# Reading a nanobody interface on a bacterial TfoX domain

The binder covers a mostly helical surface of a bacterial TfoX N-terminal domain-containing protein, where nonpolar side chains lie beside acidic ones. It is a 115-residue nanobody with three binding loops, CDR1 to CDR3.

Target sequence: MATTQEFADKVCRRMAPFGNVRRRKMFGEYLVYVNERPVLTLCDNRVFVKKLPQVAVLMADAECGYPYEGAKEAYLLNLGDDARIDALLPMLMEHTPLPKPRKKKSE

Starting binder: QVQLQESGGGLVQAGGSLRLSCAASGSISSLNFMTWYRQAPGKQREWVATMNNEGLKTYASSVEGRFTLSRDNAKNTVYLQMNSLKPEDTAVYYCNLLQNRKSYWGQGTQVTVSS

Co-folded model of the target and the binder:
């Protein structure tokens, strides 16, 4: 089951207080970026957070799941849990690496 | 109901140390998250460090290596040991407790680092 555009829009609006938000669709999921850091994965209308060691402090009690077949296990984030989101996003923005630029192939 | 009281702030010269305390009283859940934030005049509130009930800790890069969290579970108190203080650490430091999807805030304690 894919993530709807409506759900992705809702998540992106919720992220807006934290910085410049964009998203990218790939393989039936969305990556949500805040200040160019890919902080959330959206799949099946669920919000996933990568299991970075630095966010375990806040997410150790969270339910875990797999965004899609073959994916690494990730934390589930309840979009209604405003207090946790407000604490989590600064940690994610601090510790999520910027993606490396894709090398351009010349042919 | 939860009440938080910060203490230990003050004036210190650069290079000095302070220890902040955040004492929590009331109905404290076994699953909780204690966070220090700071806010300098004219700036947005900045996350400093978080500790959970199991003692896992995460620090902002600007303070890692200089600040250390610890807790005394018998007193429901979290400590922030601040070493090698710099003028840019000057701020009001706020303690936050997150439990049961609610945040509770203390009133803050002033830290002033003079050069």
């Amino acid at each position: 089951m894919a993530t709807t555009q409506e759900f992705a829009d809702k998540v992106c609006r919720r992220m807006a207080p934290f910085g410049n938000v964009r998203r990218r669709k790939m393989f039936g999921e969305y990556l949500v970026y805040v200040n160019e850091r890919p902080v959330l994965t959206l799949c099946d209308n669920r919000v996933f957070v990568k299991k970075l060691p630095q966010v375990a402090v806040l997410m150790a009690d969270a339910e875990c799941g797999y965004p899609y077949e073959g994916a690494k296990e990730a934390y589930l984030l309840n979009l209604g849990d405003d207090a946790r989101i407000d604490a989590l996003l600064p940690m994610l923005m601090e510790h999520t690496p910027l993606p490396k630029p894709r090398k351009k192939k010349s042919e | 109901q939860v009440q938080l009281q910060e203490s230990g702030g003050g004036l210190v010269q650069a290079g000095g140390s302070l220890r902040l305390s955040c004492a929590a009283s009331g109905s404290i859940s076994s699953l909780n998250f204690m966070t220090w934030y700071r806010q300098a005049p004219g700036k947005q509130r900045e996350w400093v460090a978080t500790m959970n009930n199991e003692g896992l800790k995460t620090y902002a890069s600007s303070v890692e290596g200089r600040f250390t969290l610890s807790r005394d579970n018998a007193k429901n108190t979290v400590y922030l040991q601040m070493n090698s203080l710099k003028p840019e650490d000057t701020a009001v430091y706020y303690c936050n407790l997150l439990q049961n999807r609610k945040s509770y805030w203390g009133q803050g304690t002033q830290v002033t680092v003079s050069s």

All structures and binding effects here are computed, not measured. Numbering is sequential along each chain rather than by an antibody scheme. Each round mutates the parent, the leading design at that point, which stays unless a variant beats it.

## Round 1

Do L to M at position 56 and R to K at position 101 damage binding? They do; predicted binding suffers badly. In the parent, L56 rests against target A56 and V57, and R101 forms a salt bridge with target D81. The variant cannot be placed reliably, so contacts don't explain why such conservative changes fail.

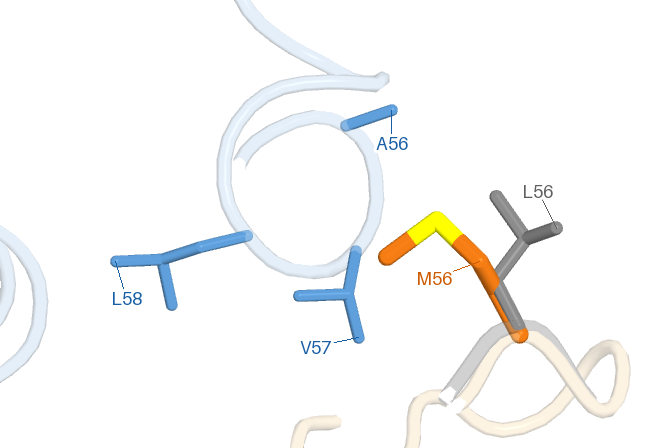
L to M at position 56 near target A56, V57 and L58, overlaid on the parent's pose (old side chain gray, new orange, target residues blue). Here and below, any dashes link polar atoms that lie close in one sampled model; the description keeps to bonds found in a majority of the models.

## Round 2

Suppose L to M at position 56 and K to T at position 57 were introduced. What would happen to binding? It would probably weaken sharply. Binder K57 only grazes target V57, while L56 makes a fuller nonpolar contact. No dependable complex emerges to show which mutation matters.

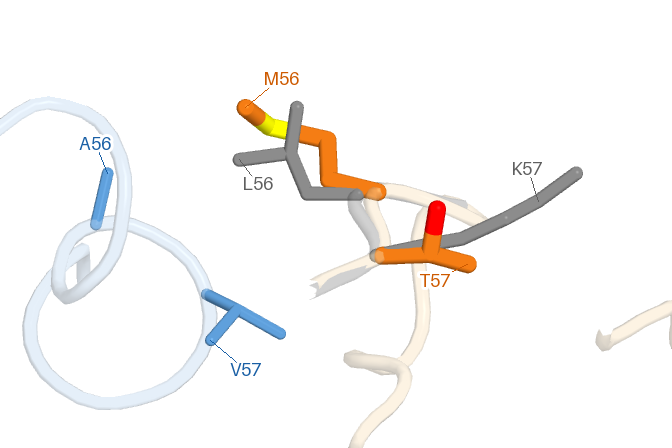
The mutations at 56 and 57 near target A56 and V57, overlaid on the parent's pose.

## Round 3

Would F to Y at position 33 with T to D at position 58 hurt the binder's grip? Yes, predicted binding falls steeply. F33 lies against target V57 and L58, and T58 hydrogen-bonds to the backbone of target Q54. The variant's placement is uncertain, but a hydroxyl or charge could be costly to bury here.

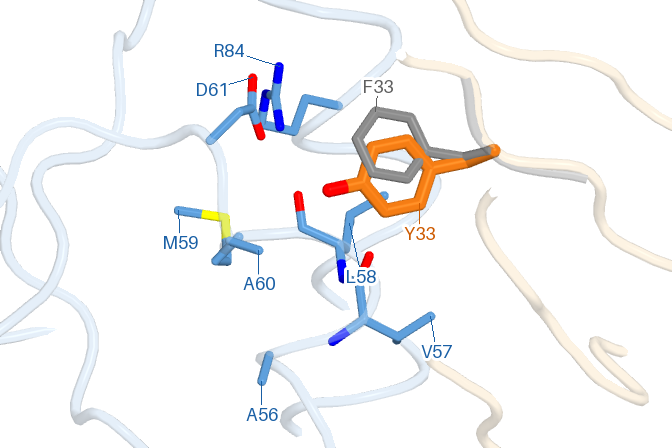
F to Y at position 33 near target V57 and L58, overlaid on the parent's pose.

## Round 4

Do T to L at position 58 and R to Y at position 101 weaken binding? Yes, greatly, in the prediction, which yields no trustworthy pose. Leucine lacks a hydroxyl to offer target Q54, and tyrosine has no positive charge for target D81. Either loss could matter.

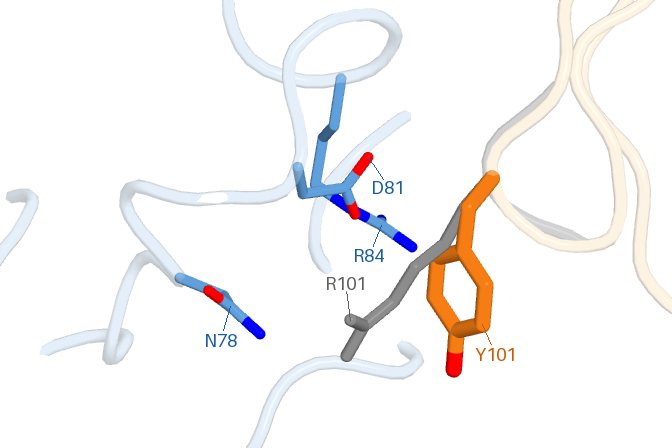
R to Y at position 101 near target N78, D81 and R84, overlaid on the parent's pose.

## Round 5

Assess whether T to S at position 58 with R to K at position 101 damages binding. It doesn't; predicted binding improves, and this variant becomes the parent.

S58 keeps the hydrogen bond to target Q54 and trades contact with target H95 for V57. K101 still touches target D81, though without the salt bridge. Binder W47 gains target H95, while L56 loses target A56. Serine may fit more easily without threonine's methyl group, but neither mutation is tested alone.

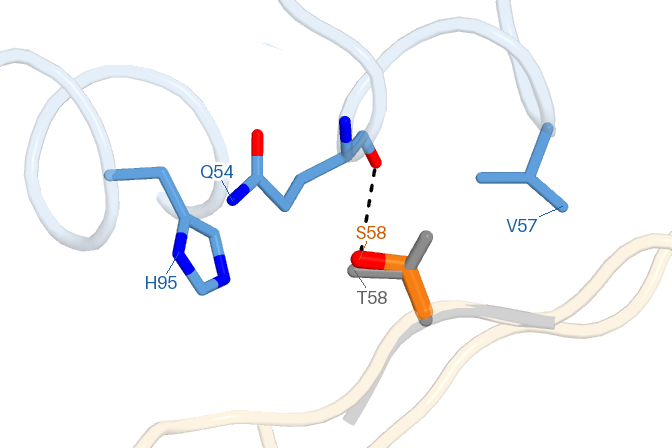
T to S at position 58 with target Q54, V57 and H95.

## Round 6

Suppose the binder gained T to Q at position 50 and S to T at position 103. How would binding fare? It would probably be much weaker, with no reliable pose. T50 sits against target V57 and M91, whereas S103 just brushes target A83. A long, polar glutamine may suit that nonpolar spot poorly.

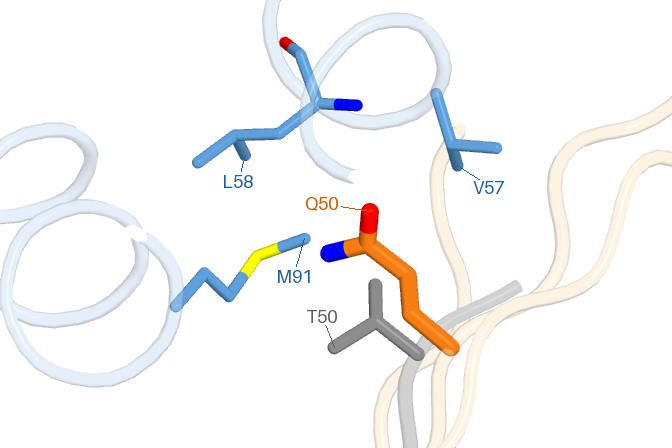
T to Q at position 50 with target V57, L58 and M91.

## Round 7

Would F to Y at position 33 with N to D at position 52 hurt the grip? Yes, predicted binding drops heavily, leaving the pose unresolved. N52 hydrogen-bonds to the backbone of target V57, and aspartate lacks its amide donor. Tyrosine at 33, shared with round 3, is also suspect.

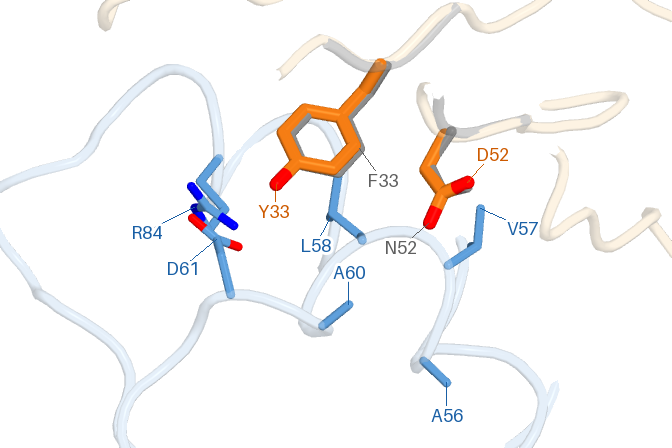
The mutations at 33 and 52 near target V57, L58 and D61, overlaid on the parent's pose.

## Round 8

Do L to F at position 31 and L to G at position 98 weaken binding? Yes, they are predicted to weaken it greatly. F31 loses leucine's steady contact with target D61, and G98 only skims target A83, where leucine sat firmly.

Binder Y37 gains a hydrogen bond to the backbone of target A87, but W47 and Y59 lose target H95, and S58 loses its packing against target Q54. These scattered changes suggest that the whole binder shifts.

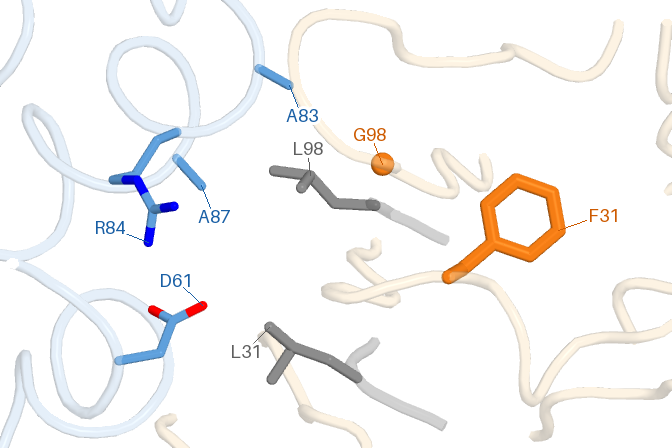
The mutations at 31 and 98 with target D61, A83, R84 and A87.

## Round 9

Assess whether T to S at position 50 with K to S at position 101 damages binding. It does; predicted binding suffers severely, and no credible pose remains. The serines remove a methyl group near target V57 and M91 and a positive charge near target D81, both plausibly useful.

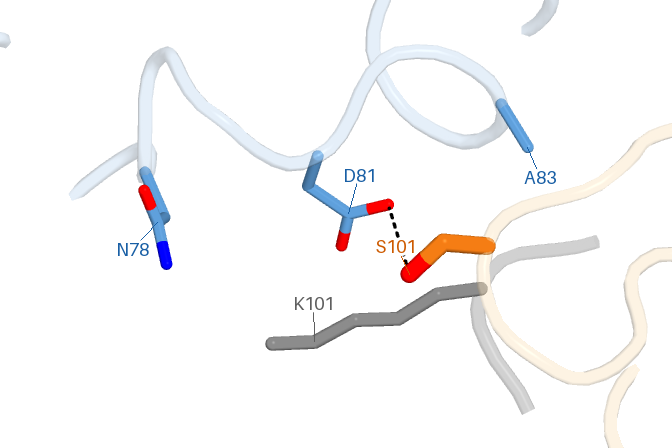
K to S at position 101 with target N78, D81 and A83.

## Round 10

Suppose F to T at position 33 and L to F at position 98 were introduced. What would binding do? It would probably weaken drastically. The variant has no settled placement, but threonine may cover target V57 and L58 poorly, and a ring at 98 may crowd target A83.

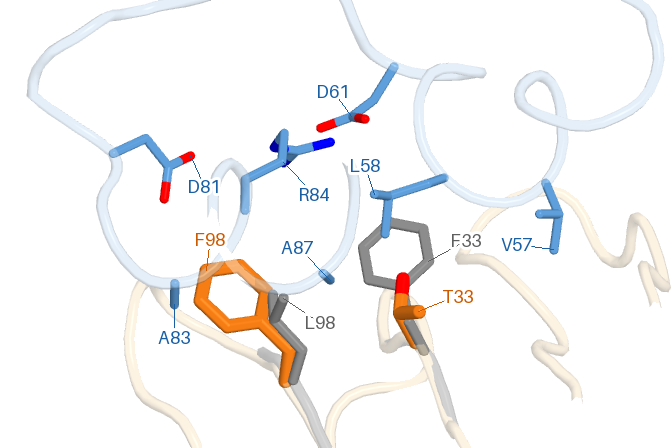
The mutations at 33 and 98 near target V57, L58 and A83, overlaid on the parent's pose.

## Round 11

Would L to N at position 31 with L to I at position 98 hurt the grip? No, binding should hold steady, so the parent stays. N31 meets target D61 only lightly, I98 preserves contact with target A83, and L56 regains target A56. Close packing at 31 appears dispensable.

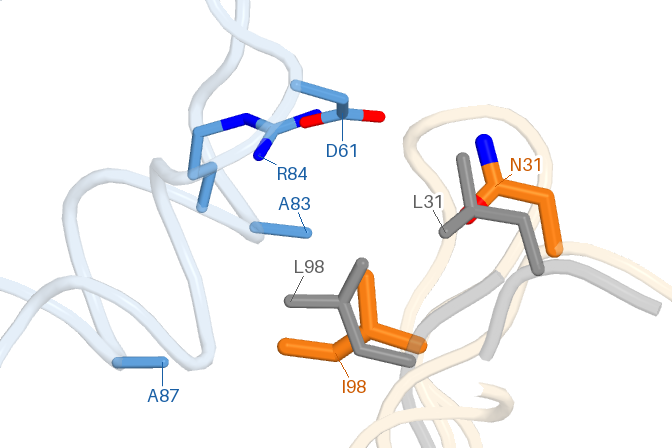
The mutations at 31 and 98 with target D61, A83, R84 and A87.

## Round 12

Do L to F at position 31 and S to F at position 103 weaken binding? Yes, the predicted loss is large, with no clear pose. Rings replace leucine beside target D61 and a small serine near target A83. Both may be too bulky, and F31 also features in round 8's decline.

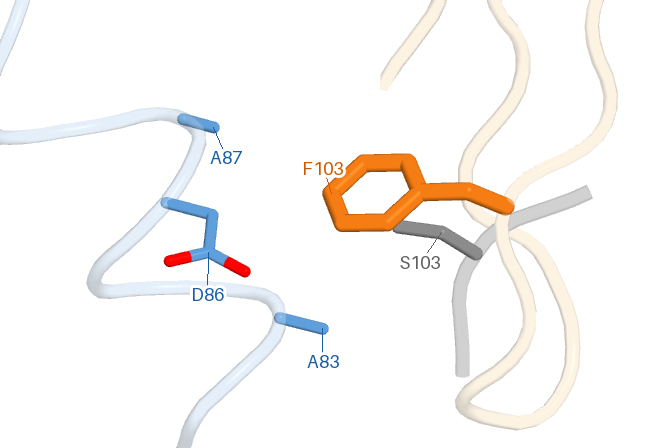
S to F at position 103 with target A83, D86 and A87.

## Round 13

Assess whether Y to P at position 59 with L to A at position 98 damages binding. It doesn't; predicted binding improves, making this the new parent.

P59 loses tyrosine's backbone hydrogen bond to target H95 and just grazes target E94, while A98 meets target A83 only faintly. Elsewhere, F33 gains target A83, W47 gains A87 and L56 regains A56. W47 also leaves target E94 and H95, and S58 stops packing against target Q54 while keeping its hydrogen bond. The binder seems to resettle toward the target's alanines, though either mutation could be responsible.

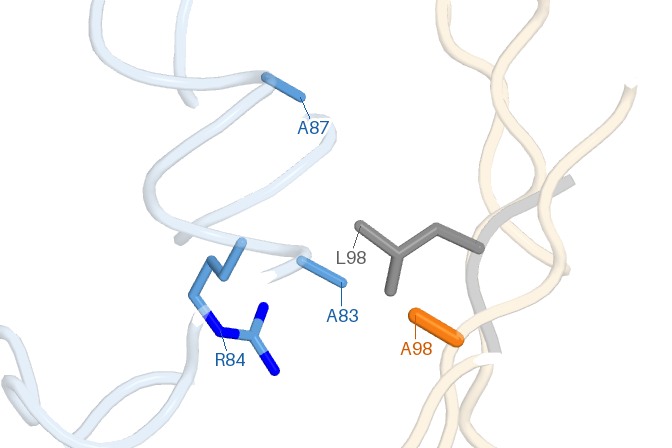
L to A at position 98 with target A83, R84 and A87.

## Round 14

Suppose F to I at position 33 and N to S at position 52 were introduced. What would happen to binding? It would likely fall a long way, without a convincing pose. F33 now spans target L58, A83 and R84, which isoleucine may not manage. Serine may be too short to reach the backbone of target V57.

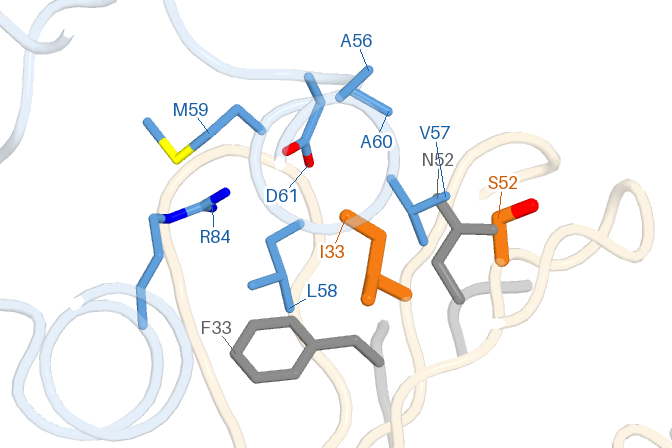
The mutations at 33 and 52 with target V57, L58 and R84.

## Round 15

Would M to I at position 51 with N to F at position 52 hurt the grip? Yes, predicted binding is far weaker and the pose indeterminate. M51 hardly contacts target V57, so the likelier cause is phenylalanine, which cannot reproduce N52's side-chain hydrogen bond.

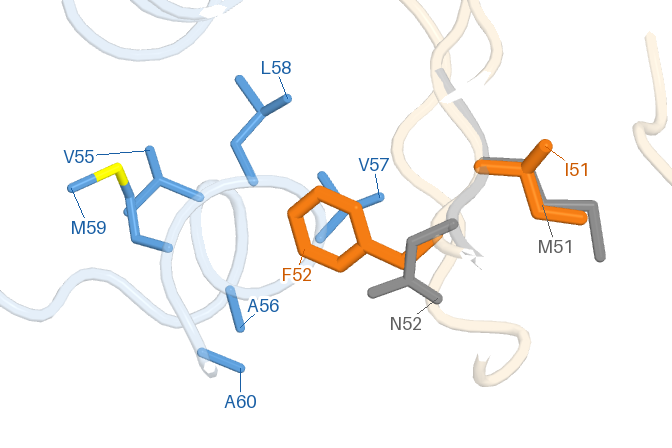
The mutations at 51 and 52 near target A56, V57 and L58, overlaid on the parent's pose.

## Round 16

Do M to R at position 51 and L to F at position 56 weaken binding? Yes, sharply, in a prediction that finds no firm pose. Arginine's charge could disturb CDR2, and a rigid ring may fit target A56 and V57 less well than leucine.

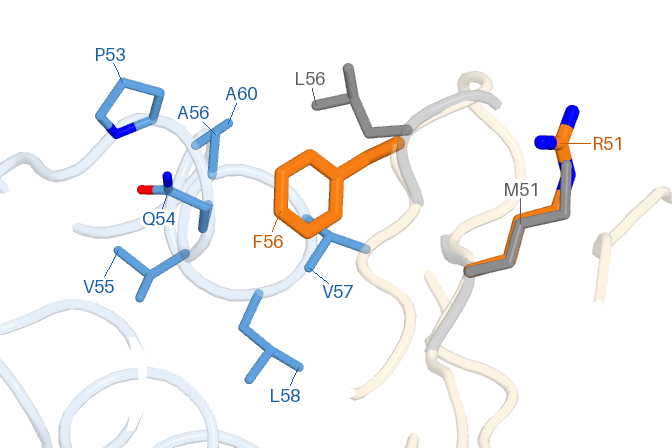
The mutations at 51 and 56 near target A56 and V57, overlaid on the parent's pose.

## Round 17

Assess whether E to G at position 54 with L to M at position 56 damages binding. It doesn't; predicted binding is stable, and the parent is retained. Glycine removes a negative charge near target D61 and makes no lasting contact. M56 keeps target A56 and V57 and adds A60. Methionine is therefore tolerated in this setting, despite rounds 1 and 2.

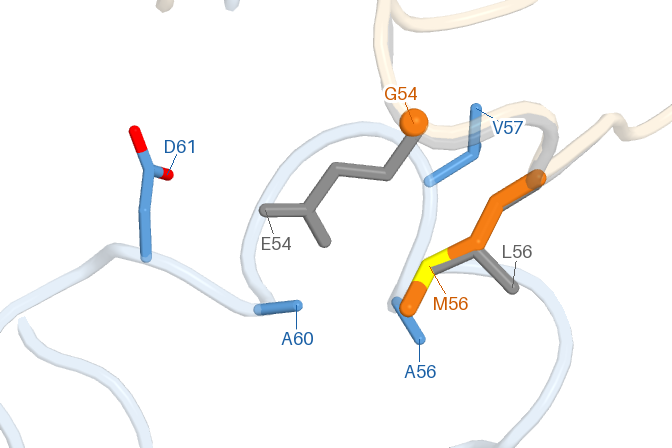
The mutations at 54 and 56 with target A56, V57, A60 and D61.

## Round 18

Suppose T to Y at position 35 and K to N at position 101 were introduced. How would binding respond? It would probably deteriorate badly, with no dependable pose. T35 lightly touches target A87, where tyrosine may lack room, and asparagine gives up the positive charge beside target D81.

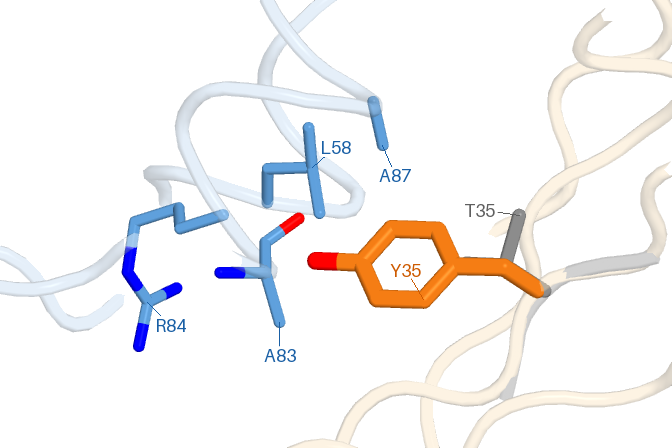
T to Y at position 35 near target L58, A83, R84 and A87, overlaid on the parent's pose.

## Round 19

Would E to I at position 54 with S to R at position 58 hurt the grip? Yes, predicted binding is much poorer, and the placement is uncertain. Isoleucine removes a like charge near target D61, as glycine did without apparent harm. Suspicion falls more on arginine, which may be too large for S58's place between target Q54 and M91.

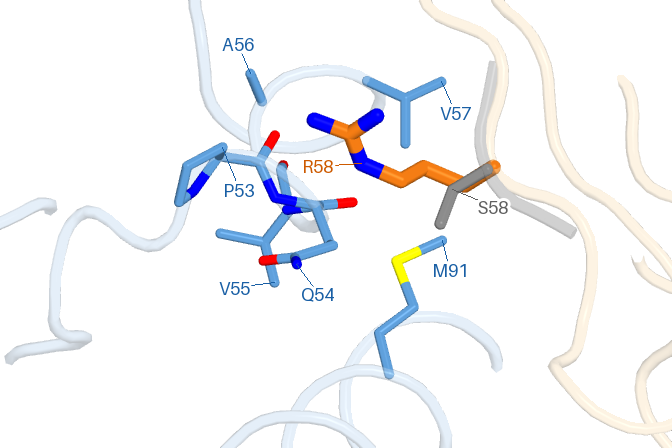
S to R at position 58 near target Q54, V57 and M91, overlaid on the parent's pose.

## What this target wants

The best design comes from round 13. It carries T to S at position 58, Y to P at position 59, L to A at position 98 and R to K at position 101. It has a confidently modelled interface and is predicted to bind far better than the start.

Final binder: QVQLQESGGGLVQAGGSLRLSCAASGSISSLNFMTWYRQAPGKQREWVATMNNEGLKSPASSVEGRFTLSRDNAKNTVYLQMNSLKPEDTAVYYCNLAQNKKSYWGQGTQVTVSS

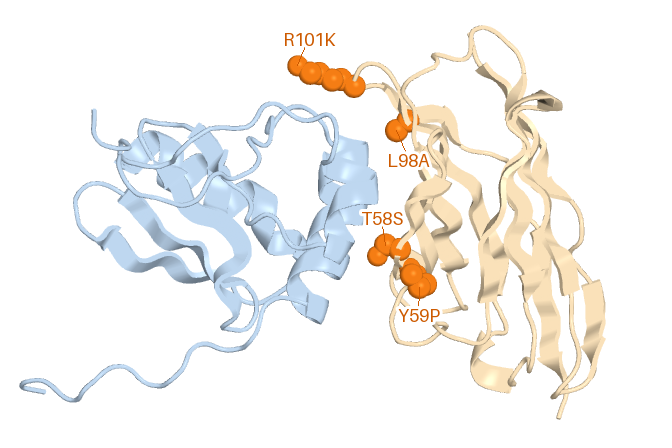
The final complex, with the target pale blue, the binder pale orange and side chains that differ from the start as orange spheres.

The predictions favor nonpolar cover over the target's helices. Binder F33 lies against target L58, A83 and R84; W47 against A87, P90 and M91; T50 against V57, L58 and M91; and leucine or methionine at 56 against A56 and V57.

They also favor compact polar side chains, N52 and S58, bonding to the target backbone at V57 and Q54, and a positive residue at 101 beside target D81. The binder's framework, never mutated here, adds hydrogen bonds from Y37 to target A87 and from S61 to target E94, plus a salt bridge from R45 to target D86.

Because mutations always come in pairs, individual blame remains tentative. Still, the predictions favor keeping F33, T50 and N52, using alanine or another aliphatic side chain at 98, and avoiding bulky or charged residues at 58 and new aromatic rings at 31, 35, 56, 98 and 103.